An arginine set between a valine and a proline, in a loop that also holds another arginine, is the landmark of this site on a YtkA-like domain-containing protein. Beside the loop lie strands carrying both charged and hydrophobic side chains.

Target sequence: MKLKFALLALALLLPSAAAHDTVNAGNAALEWHTDTNEKLQVDADTTLTLTLRVGERVLKAAECRCTLLLYPGAVSPRVRPSVLKTDTDADGNLTAVITVDKPGPYALVVDGRPLKLTDFAPFRATLNLTAAEDVYNN

Starting minibinder, 86 residues: MEEYNNLLAYLAENYDDETFEKIMIAKEKAYDENIENQKEFAKLLKKHSKDKKHFVELLKLFAYESMDIKLGYKIAAKLLELYDKN

Structure prediction before any mutation:
Amino acid sequence: MKLKFALLALALLLPSAAAHDTVNAGNAALEWHTDTNEKLQVDADTTLTLTLRVGERVLKAAECRCTLLLYPGAVSPRVRPSVLKTDTDADGNLTAVITVDKPGPYALVVDGRPLKLTDFAPFRATLNLTAAEDVYNN
Amino acid sequence: MEEYNNLLAYLAENYDDETFEKIMIAKEKAYDENIENQKEFAKLLKKHSKDKKHFVELLKLFAYESMDIKLGYKIAAKLLELYDKN
Repeated sequence: MKLKFALLALALLLPSAAAHDTVNAGNAALEWHTDTNEKLQVDADTTLTLTLRVGERVLKAAECRCTLLLYPGAVSPRVRPSVLKTDTDADGNLTAVITVDKPGPYALVVDGRPLKLTDFAPFRATLNLTAAEDVYNN
Repeated sequence: MEEYNNLLAYLAENYDDETFEKIMIAKEKAYDENIENQKEFAKLLKKHSKDKKHFVELLKLFAYESMDIKLGYKIAAKLLELYDKN
């Protein structure tokens, strides 16, 4: 009990550390990467790449009616997100270009809907992103 | 309207901050399947719709965006009833 509680408490205290590679939402797994050291570069374009997997199958971006919503800080009904324009890379992965003007935490909501109702169950995942003025300086 | 697959994205791009916040709060409460919450949500959507056609398009976005699609359509049908009865 103590060890499992401590591991759970640590995971709850460090959400940004857990968010740099893979996020799970229902039966979906989202692997993500940025071209700026897995962070957002303040005052510059950052390309985010998402690889979507449901079970053993990798979904192509074209199979997902995906909506990407970027919140400064945390998700809240009182905060207007930015609706990101999405694209597809040469491998069929989902991409978005993100530009932010302030360092700090951001939440990216990925809302995924299938084109055909039987392809996968709808999912909604939140990526915890960090914007920095120098993405290579820890 | 047809470029969108959820209501949040449409509202974020098409309404001012005050209207966005009011509609979002009412939307979250409407999922409680409480008739008073659903009446309030219907009133707000109607107030911020140009006509019944626009209201129906907002309901389609709401139902389509829901994580529980069956519940989303059930609530949307109720909201349409409330529009017609007022």

All structures and outcomes here are computed, with each design judged at its modelled interface, and none is measured. Changes always refer to the binder, and each candidate is built on the running best and compared with it.

## Candidate 1: around the helix 1–2 turn

What happens with E13P, D16L, D17W and E65L? The binder's Glu13 rests on target Val83, Asp16 makes a backbone hydrogen bond to target Arg80, and Asp17 forms a salt bridge with it. In helix 4, Glu65 has backbone hydrogen bonds with target Arg113 and Arg124.

Prediction: The set is strongly deleterious, leaving no reliable docked structure. Removing four acids from a binder facing an arginine-rich surface may be costly, and proline could distort helix 1.

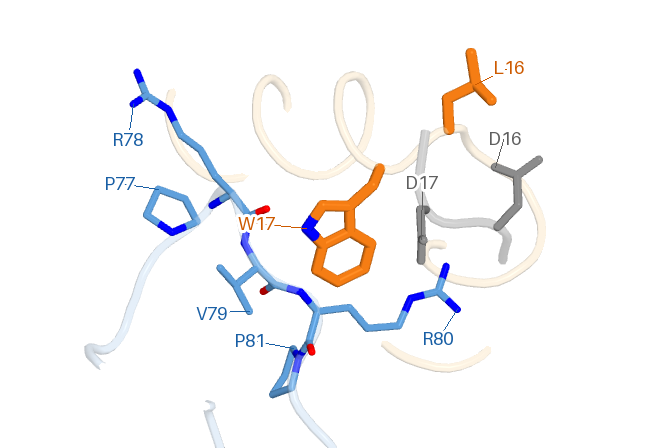
D17W and D16L beside target residues Pro77 to Pro81, with old side chains gray, new ones orange and the target blue. Dashes in these pictures mark polar contacts in a single prediction; some don't hold up in repeat predictions, and the text doesn't count them.

## Candidate 2: helices 1 and 2

How do A9L, E13D and F20N fare? Ala9 and Glu13 lie against target Val83, while Phe20 in helix 2 covers target Arg80 and Pro81.

Prediction: The candidate scores far below the running best and cannot be placed with confidence. Asparagine lacks the broad ring that suits a proline, and leucine may crowd Val83, but their effects cannot be separated.

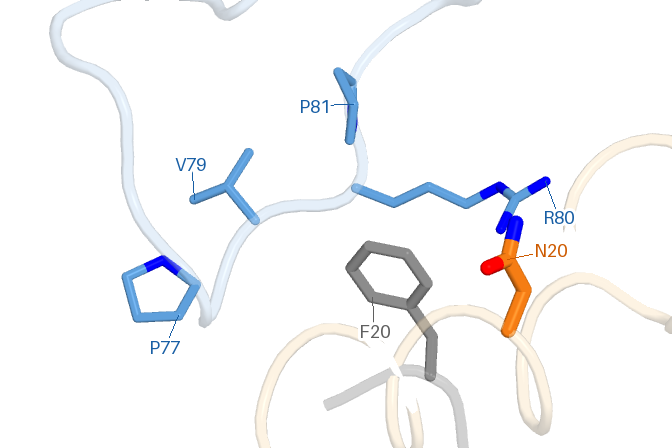
F20N with target Pro77, Val79, Arg80 and Pro81.

## Candidate 3: helices 2 and 5

What do D17Y, M24L and I69V do? Asp17 pairs with target Arg80, Met24 leans on target Pro77, and Ile69 in helix 5 has no lasting target contact.

Prediction: They greatly destabilize the complex, and no dependable pose emerges. The other two changes are conservative, so losing the charge at position 17 is a plausible but unproven cause.

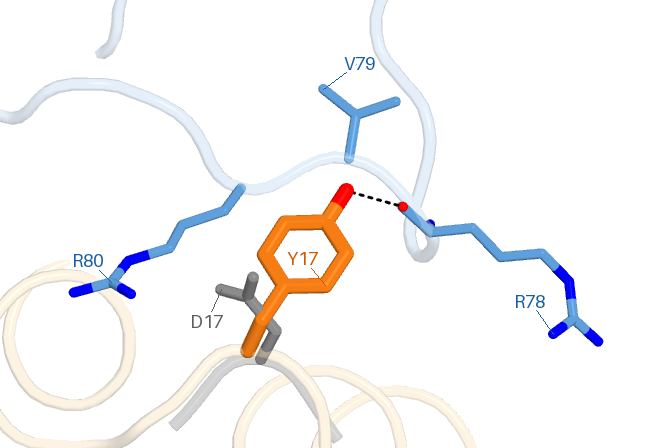
D17Y near target Arg78, Val79 and Arg80.

## Candidate 4: the loop after helix 4

What is the effect of M67L alone? Met67 sits against the target's Pro122, Phe123 and Arg124.

Prediction: The change is beneficial and joins the running best. Leu67 touches the same residues, while binder Asn5 loses its hydrogen bonds to target Arg65 and Thr67. The contacts do not explain the gain, though the less flexible leucine may settle more readily on this patch.

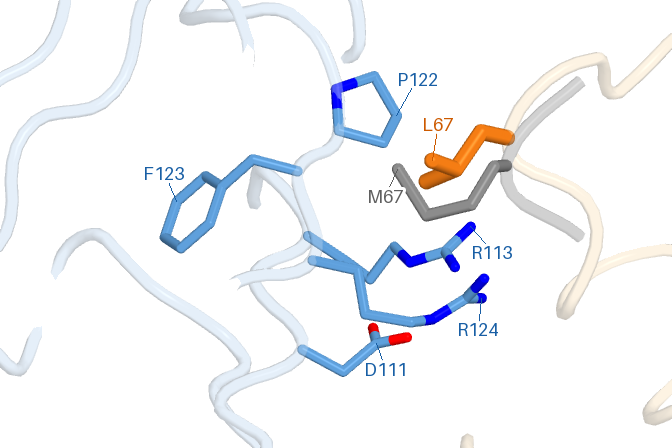
M67L among target Arg113, Pro122, Phe123 and Arg124.

## Candidate 5: a ring at position 12

How does A12F compare? Ala12, in helix 1, packs against target Pro81 and makes a backbone hydrogen bond to target Arg80.

Prediction: It is computed to be highly unfavorable, with no trustworthy binding mode. The helix probably lies too close to the target loop to admit a ring.

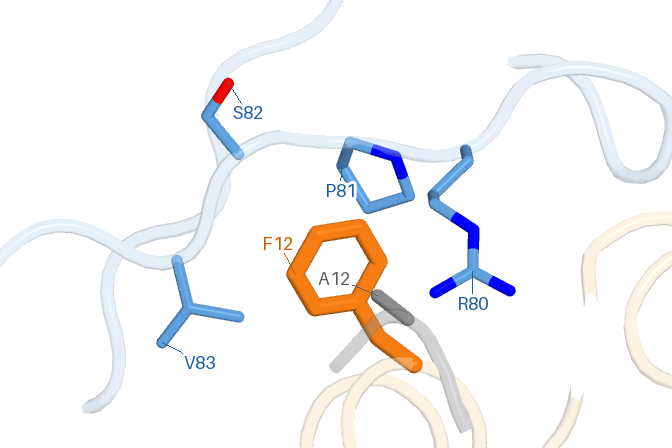
A12F beside target Arg80, Pro81 and Val83.

## Candidate 6: along the first two helices

What follows from N5Q, A12S, F20E and I25V? Asn5 now only grazes target Arg65 and Thr67, as Ile25 does target Arg78. Ala12 and Phe20 both engage target Arg80 and Pro81.

Prediction: Together they are severely deleterious, and the binder's placement becomes uncertain. Both partners of Pro81 turn polar here, which may spoil the packing around it.

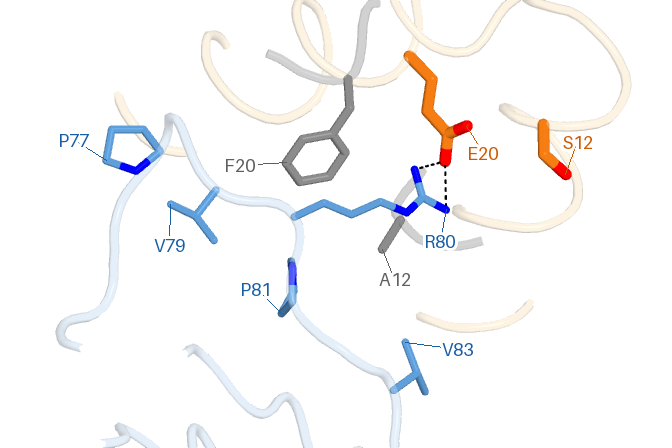
F20E and A12S near target Val79, Arg80, Pro81 and Val83.

## Candidate 7: an amide at position 12

What about A12Q, which replaces the methyl group resting on target Pro81 with a long polar side chain?

Prediction: This scores far below the running best. Gln12 keeps the backbone bond to target Arg80 but packs on Arg80 and Val83 instead of Pro81, and binder Glu13 loses its contact with Val83. A new salt bridge from binder Glu65 to target Arg124 does not compensate. As with phenylalanine, size is the likely problem.

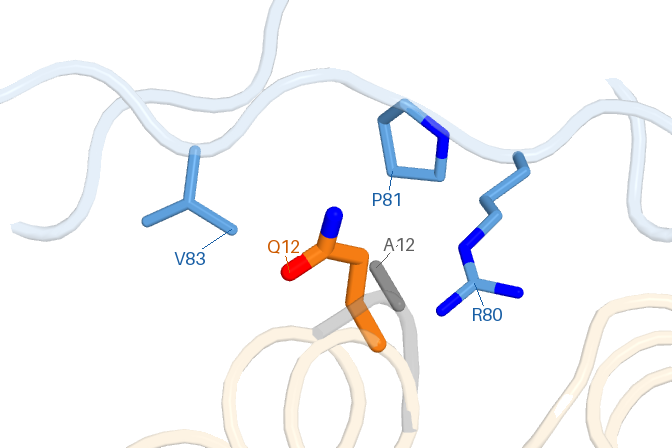
A12Q with target Arg80, Pro81 and Val83.

## Candidate 8: position 11

What does L11F do to a helix 1 position that only brushes target Arg80?

Prediction: It destabilizes the complex. Phe11 makes no closer contact. Elsewhere, binder Asn5 regains its hydrogen bonds and Tyr64 bonds to the backbone of target Pro114, while Asn6 stops packing on target Thr67. These shifts offer no clear explanation.

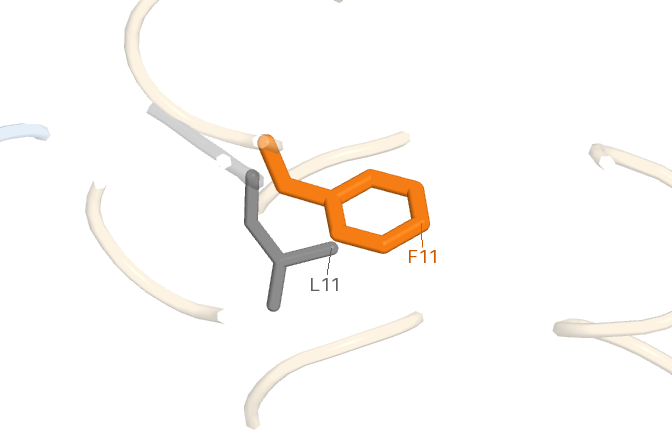
L11F, with no target residue near enough to draw.

## Candidate 9: rearranging the acids

How do N5D, E21A and M24E perform? Asn5 lightly touches target Arg65 and Thr67. In helix 2, Glu21 packs and forms a salt bridge with target Arg78, and Met24 rests on target Pro77.

Prediction: The combination is favorable, and all three changes are carried forward. Asp5 forms a salt bridge with Arg65, Ala21 still touches Arg78, and Glu24 still lies on Pro77. Binder Asn6 now hydrogen-bonds to Thr67 and Ile25 reaches Pro77, while Tyr15 and Asp16 lose their backbone bonds to target Arg80. The new charge pair may outweigh the lost one, although no change is tested alone.

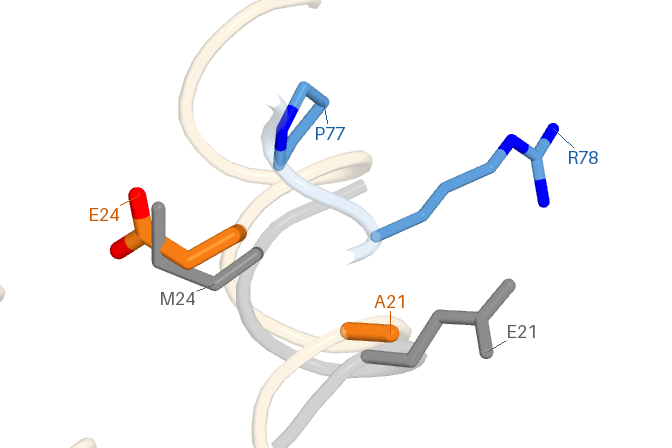
E21A and M24E beside target Pro77 and Arg78.

## Candidate 10: positions 6, 9 and 25

What comes of N6V, A9E and I25K? Asn6 hydrogen-bonds to target Thr67, Ala9 meets target Val83, and Ile25 lies across target Pro77 and Arg78.

Prediction: The result is strongly deleterious, with no convincing pose. Each change could be a mismatch: valine has no side-chain group for hydrogen bonding, glutamate puts charge against a hydrophobic residue, and lysine faces an arginine.

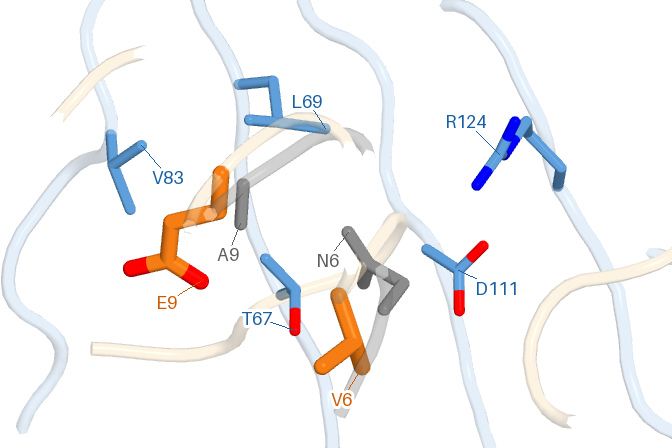
A9E and N6V, overlaid on the earlier design's pose, with target Thr67, Leu69 and Val83.

## Candidate 11: the face of helix 2

Where do D17E, F20Y and A21Q lead? Asp17 forms its salt bridge with target Arg80, Phe20 spans target Val79, Arg80 and Pro81, and Ala21 touches target Arg78.

Prediction: The candidate scores below the running best. Gln21 adds a hydrogen bond to the Arg78 backbone, but Glu17 loses the salt bridge and Tyr20 no longer meets Val79. Binder Ala12 also loses its bond to Arg80, while a few contacts appear elsewhere. The fit around this loop seems sensitive even to similar side chains.

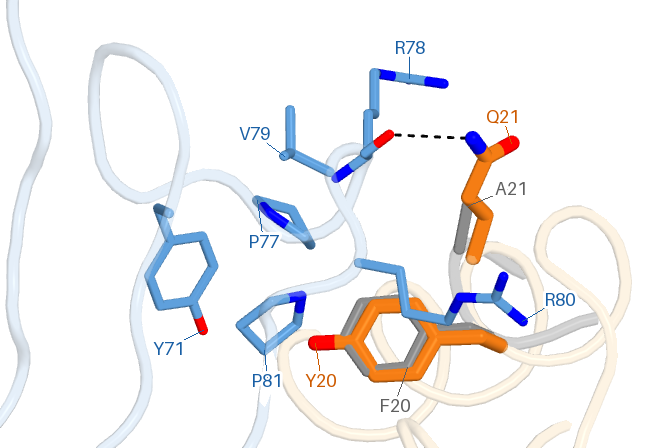
F20Y and A21Q along target Pro77 to Pro81.

## Candidate 12: positions 5, 11 and 25

What happens with D5V, L11M and I25L? Asp5 pairs with target Arg65, Leu11 skims target Arg80, and Ile25 covers target Pro77 and Arg78.

Prediction: The set is about neutral and is not kept. Val5 packs on Arg65 without a salt bridge, Met11 and Leu25 reproduce the old contacts, and binder Leu67 renews its contact with target Arg124. The charge at position 5 therefore seems dispensable, unless the other changes offset its loss.

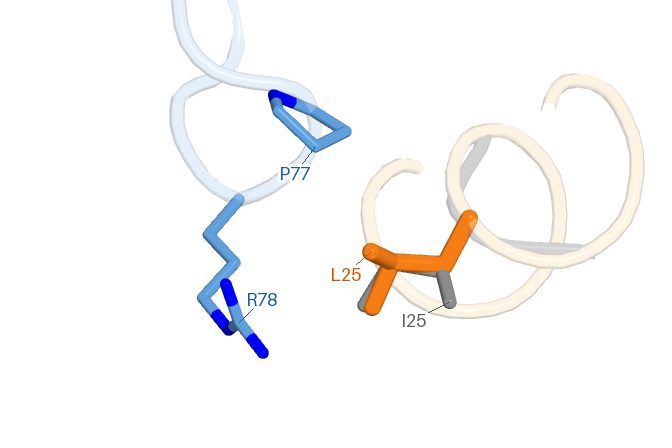
I25L against target Pro77 and Arg78.

## Candidate 13: helices 1 and 2 with position 67

How do A9V, E13F, F20D and L67W fare? Ala9 and Glu13 contact target Val83, Phe20 lies along target Val79 to Pro81, and Leu67 rests on target Pro122 and Phe123.

Prediction: They sharply destabilize the complex, which has no reliable arrangement. Losing the ring at position 20 is again a suspect, as is the added bulk at the other three positions.

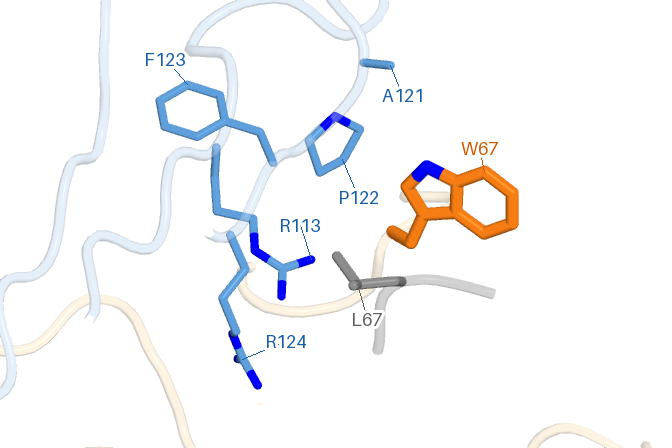
L67W near target Arg113, Pro122, Phe123 and Arg124.

## Candidate 14: helix 1 and the helix 4–5 region

What is the effect of L8I, Y64S, S66N and Y73K? Leu8 packs against target Leu69, Tyr64 and Ser66 make backbone hydrogen bonds with target Arg113, and Tyr73 has no regular target contact.

Prediction: The group is beneficial and becomes the running best. Ile8 stays on Leu69, and Ser64 keeps the backbone bond, suggesting that it needs no ring. Asn66 only brushes Arg113, while binder Glu65 gains a backbone bond to target Arg124. These modest differences do not reveal which change helps.

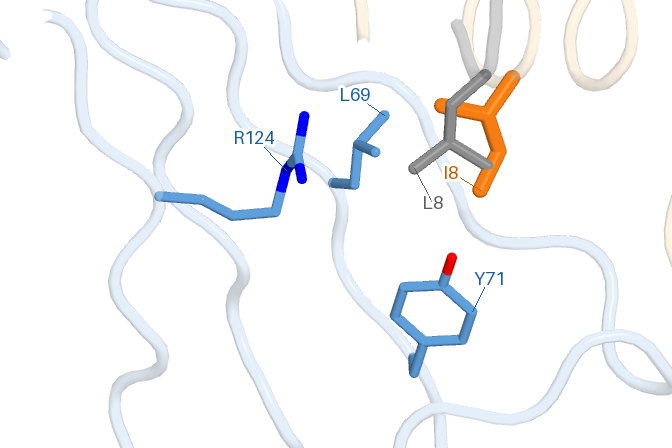
L8I with target Leu69, Tyr71 and Arg124.

## Candidate 15: the loop before helix 3

What does N34P do, given that Asn34 makes no consistent contact with the target?

Prediction: It is neutral, so the running best stands. Pro34 also stays clear of the target, and the loop apparently tolerates its rigidity.

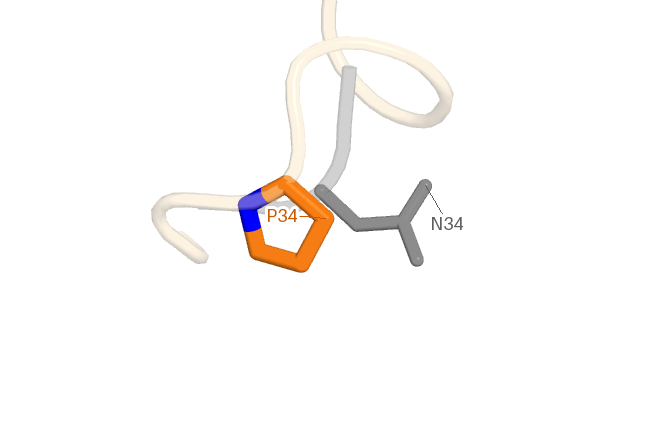
N34P, with no target residue in drawing range.

## Candidate 16: the N-terminus and helix 3

How do E2D, E36D and Q38L compare? Glu2 grazes target Arg65, while Glu36 and Gln38 have no steady partners on the target.

Prediction: They score about level with the running best and are not adopted. None of the new residues holds a target contact, which probably explains the small effect, although binder Asn6 loses its bond to target Thr67.

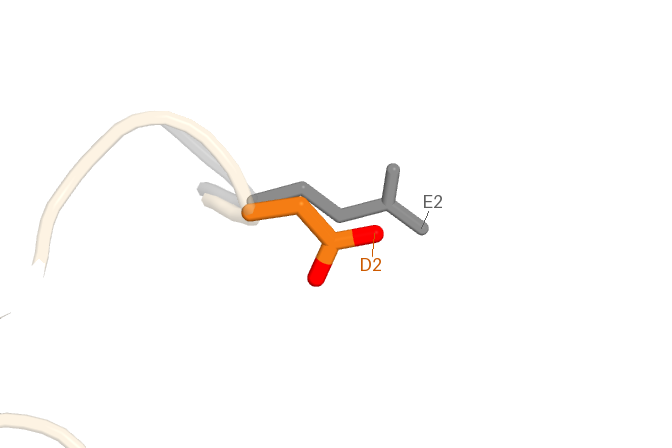
E2D, with no target residue close enough to show.

## What the predictions favor

Candidate 14 is the best design overall, carrying N5D, L8I, E21A, M24E, Y64S, S66N, M67L and Y73K. It scores far above the start, and its interface is predicted with confidence.

Final sequence: MEEYDNLIAYLAENYDDETFAKIEIAKEKAYDENIENQKEFAKLLKKHSKDKKHFVELLKLFASENLDIKLGKKIAAKLLELYDKN

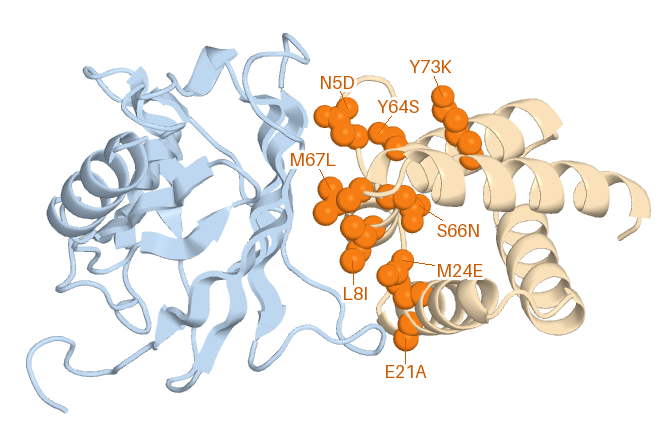
The final complex, with the target pale blue, the binder pale orange and side chains that differ from the start as orange spheres.

At the target loop around Arg80 and Pro81, the predictions favor alanine at binder position 12, where both larger residues tested alone are strongly deleterious. They also favor keeping Phe20 on Val79 to Pro81, Asp17 paired with Arg80, and Ala9 beside Val83, although these are only ever changed in groups. At position 25, either isoleucine or leucine can cover target Pro77 and Arg78.

Along the target's strands, the favored design has binder Ile8 on Leu69, Asn6 bonded to Thr67 and Asp5 paired with Arg65, though that charge appears optional. Binder positions 64 and 65 hold target Arg113 and Arg124 through backbone bonds, and leucine is preferred to methionine at 67, against target Pro122 and Phe123.

The predictions argue against bulk at positions 11 and 12 and, less directly, against polar replacements for Phe20 or aromatic ones for Asp17. Changes in helix 3 and the loop before it make little computed difference.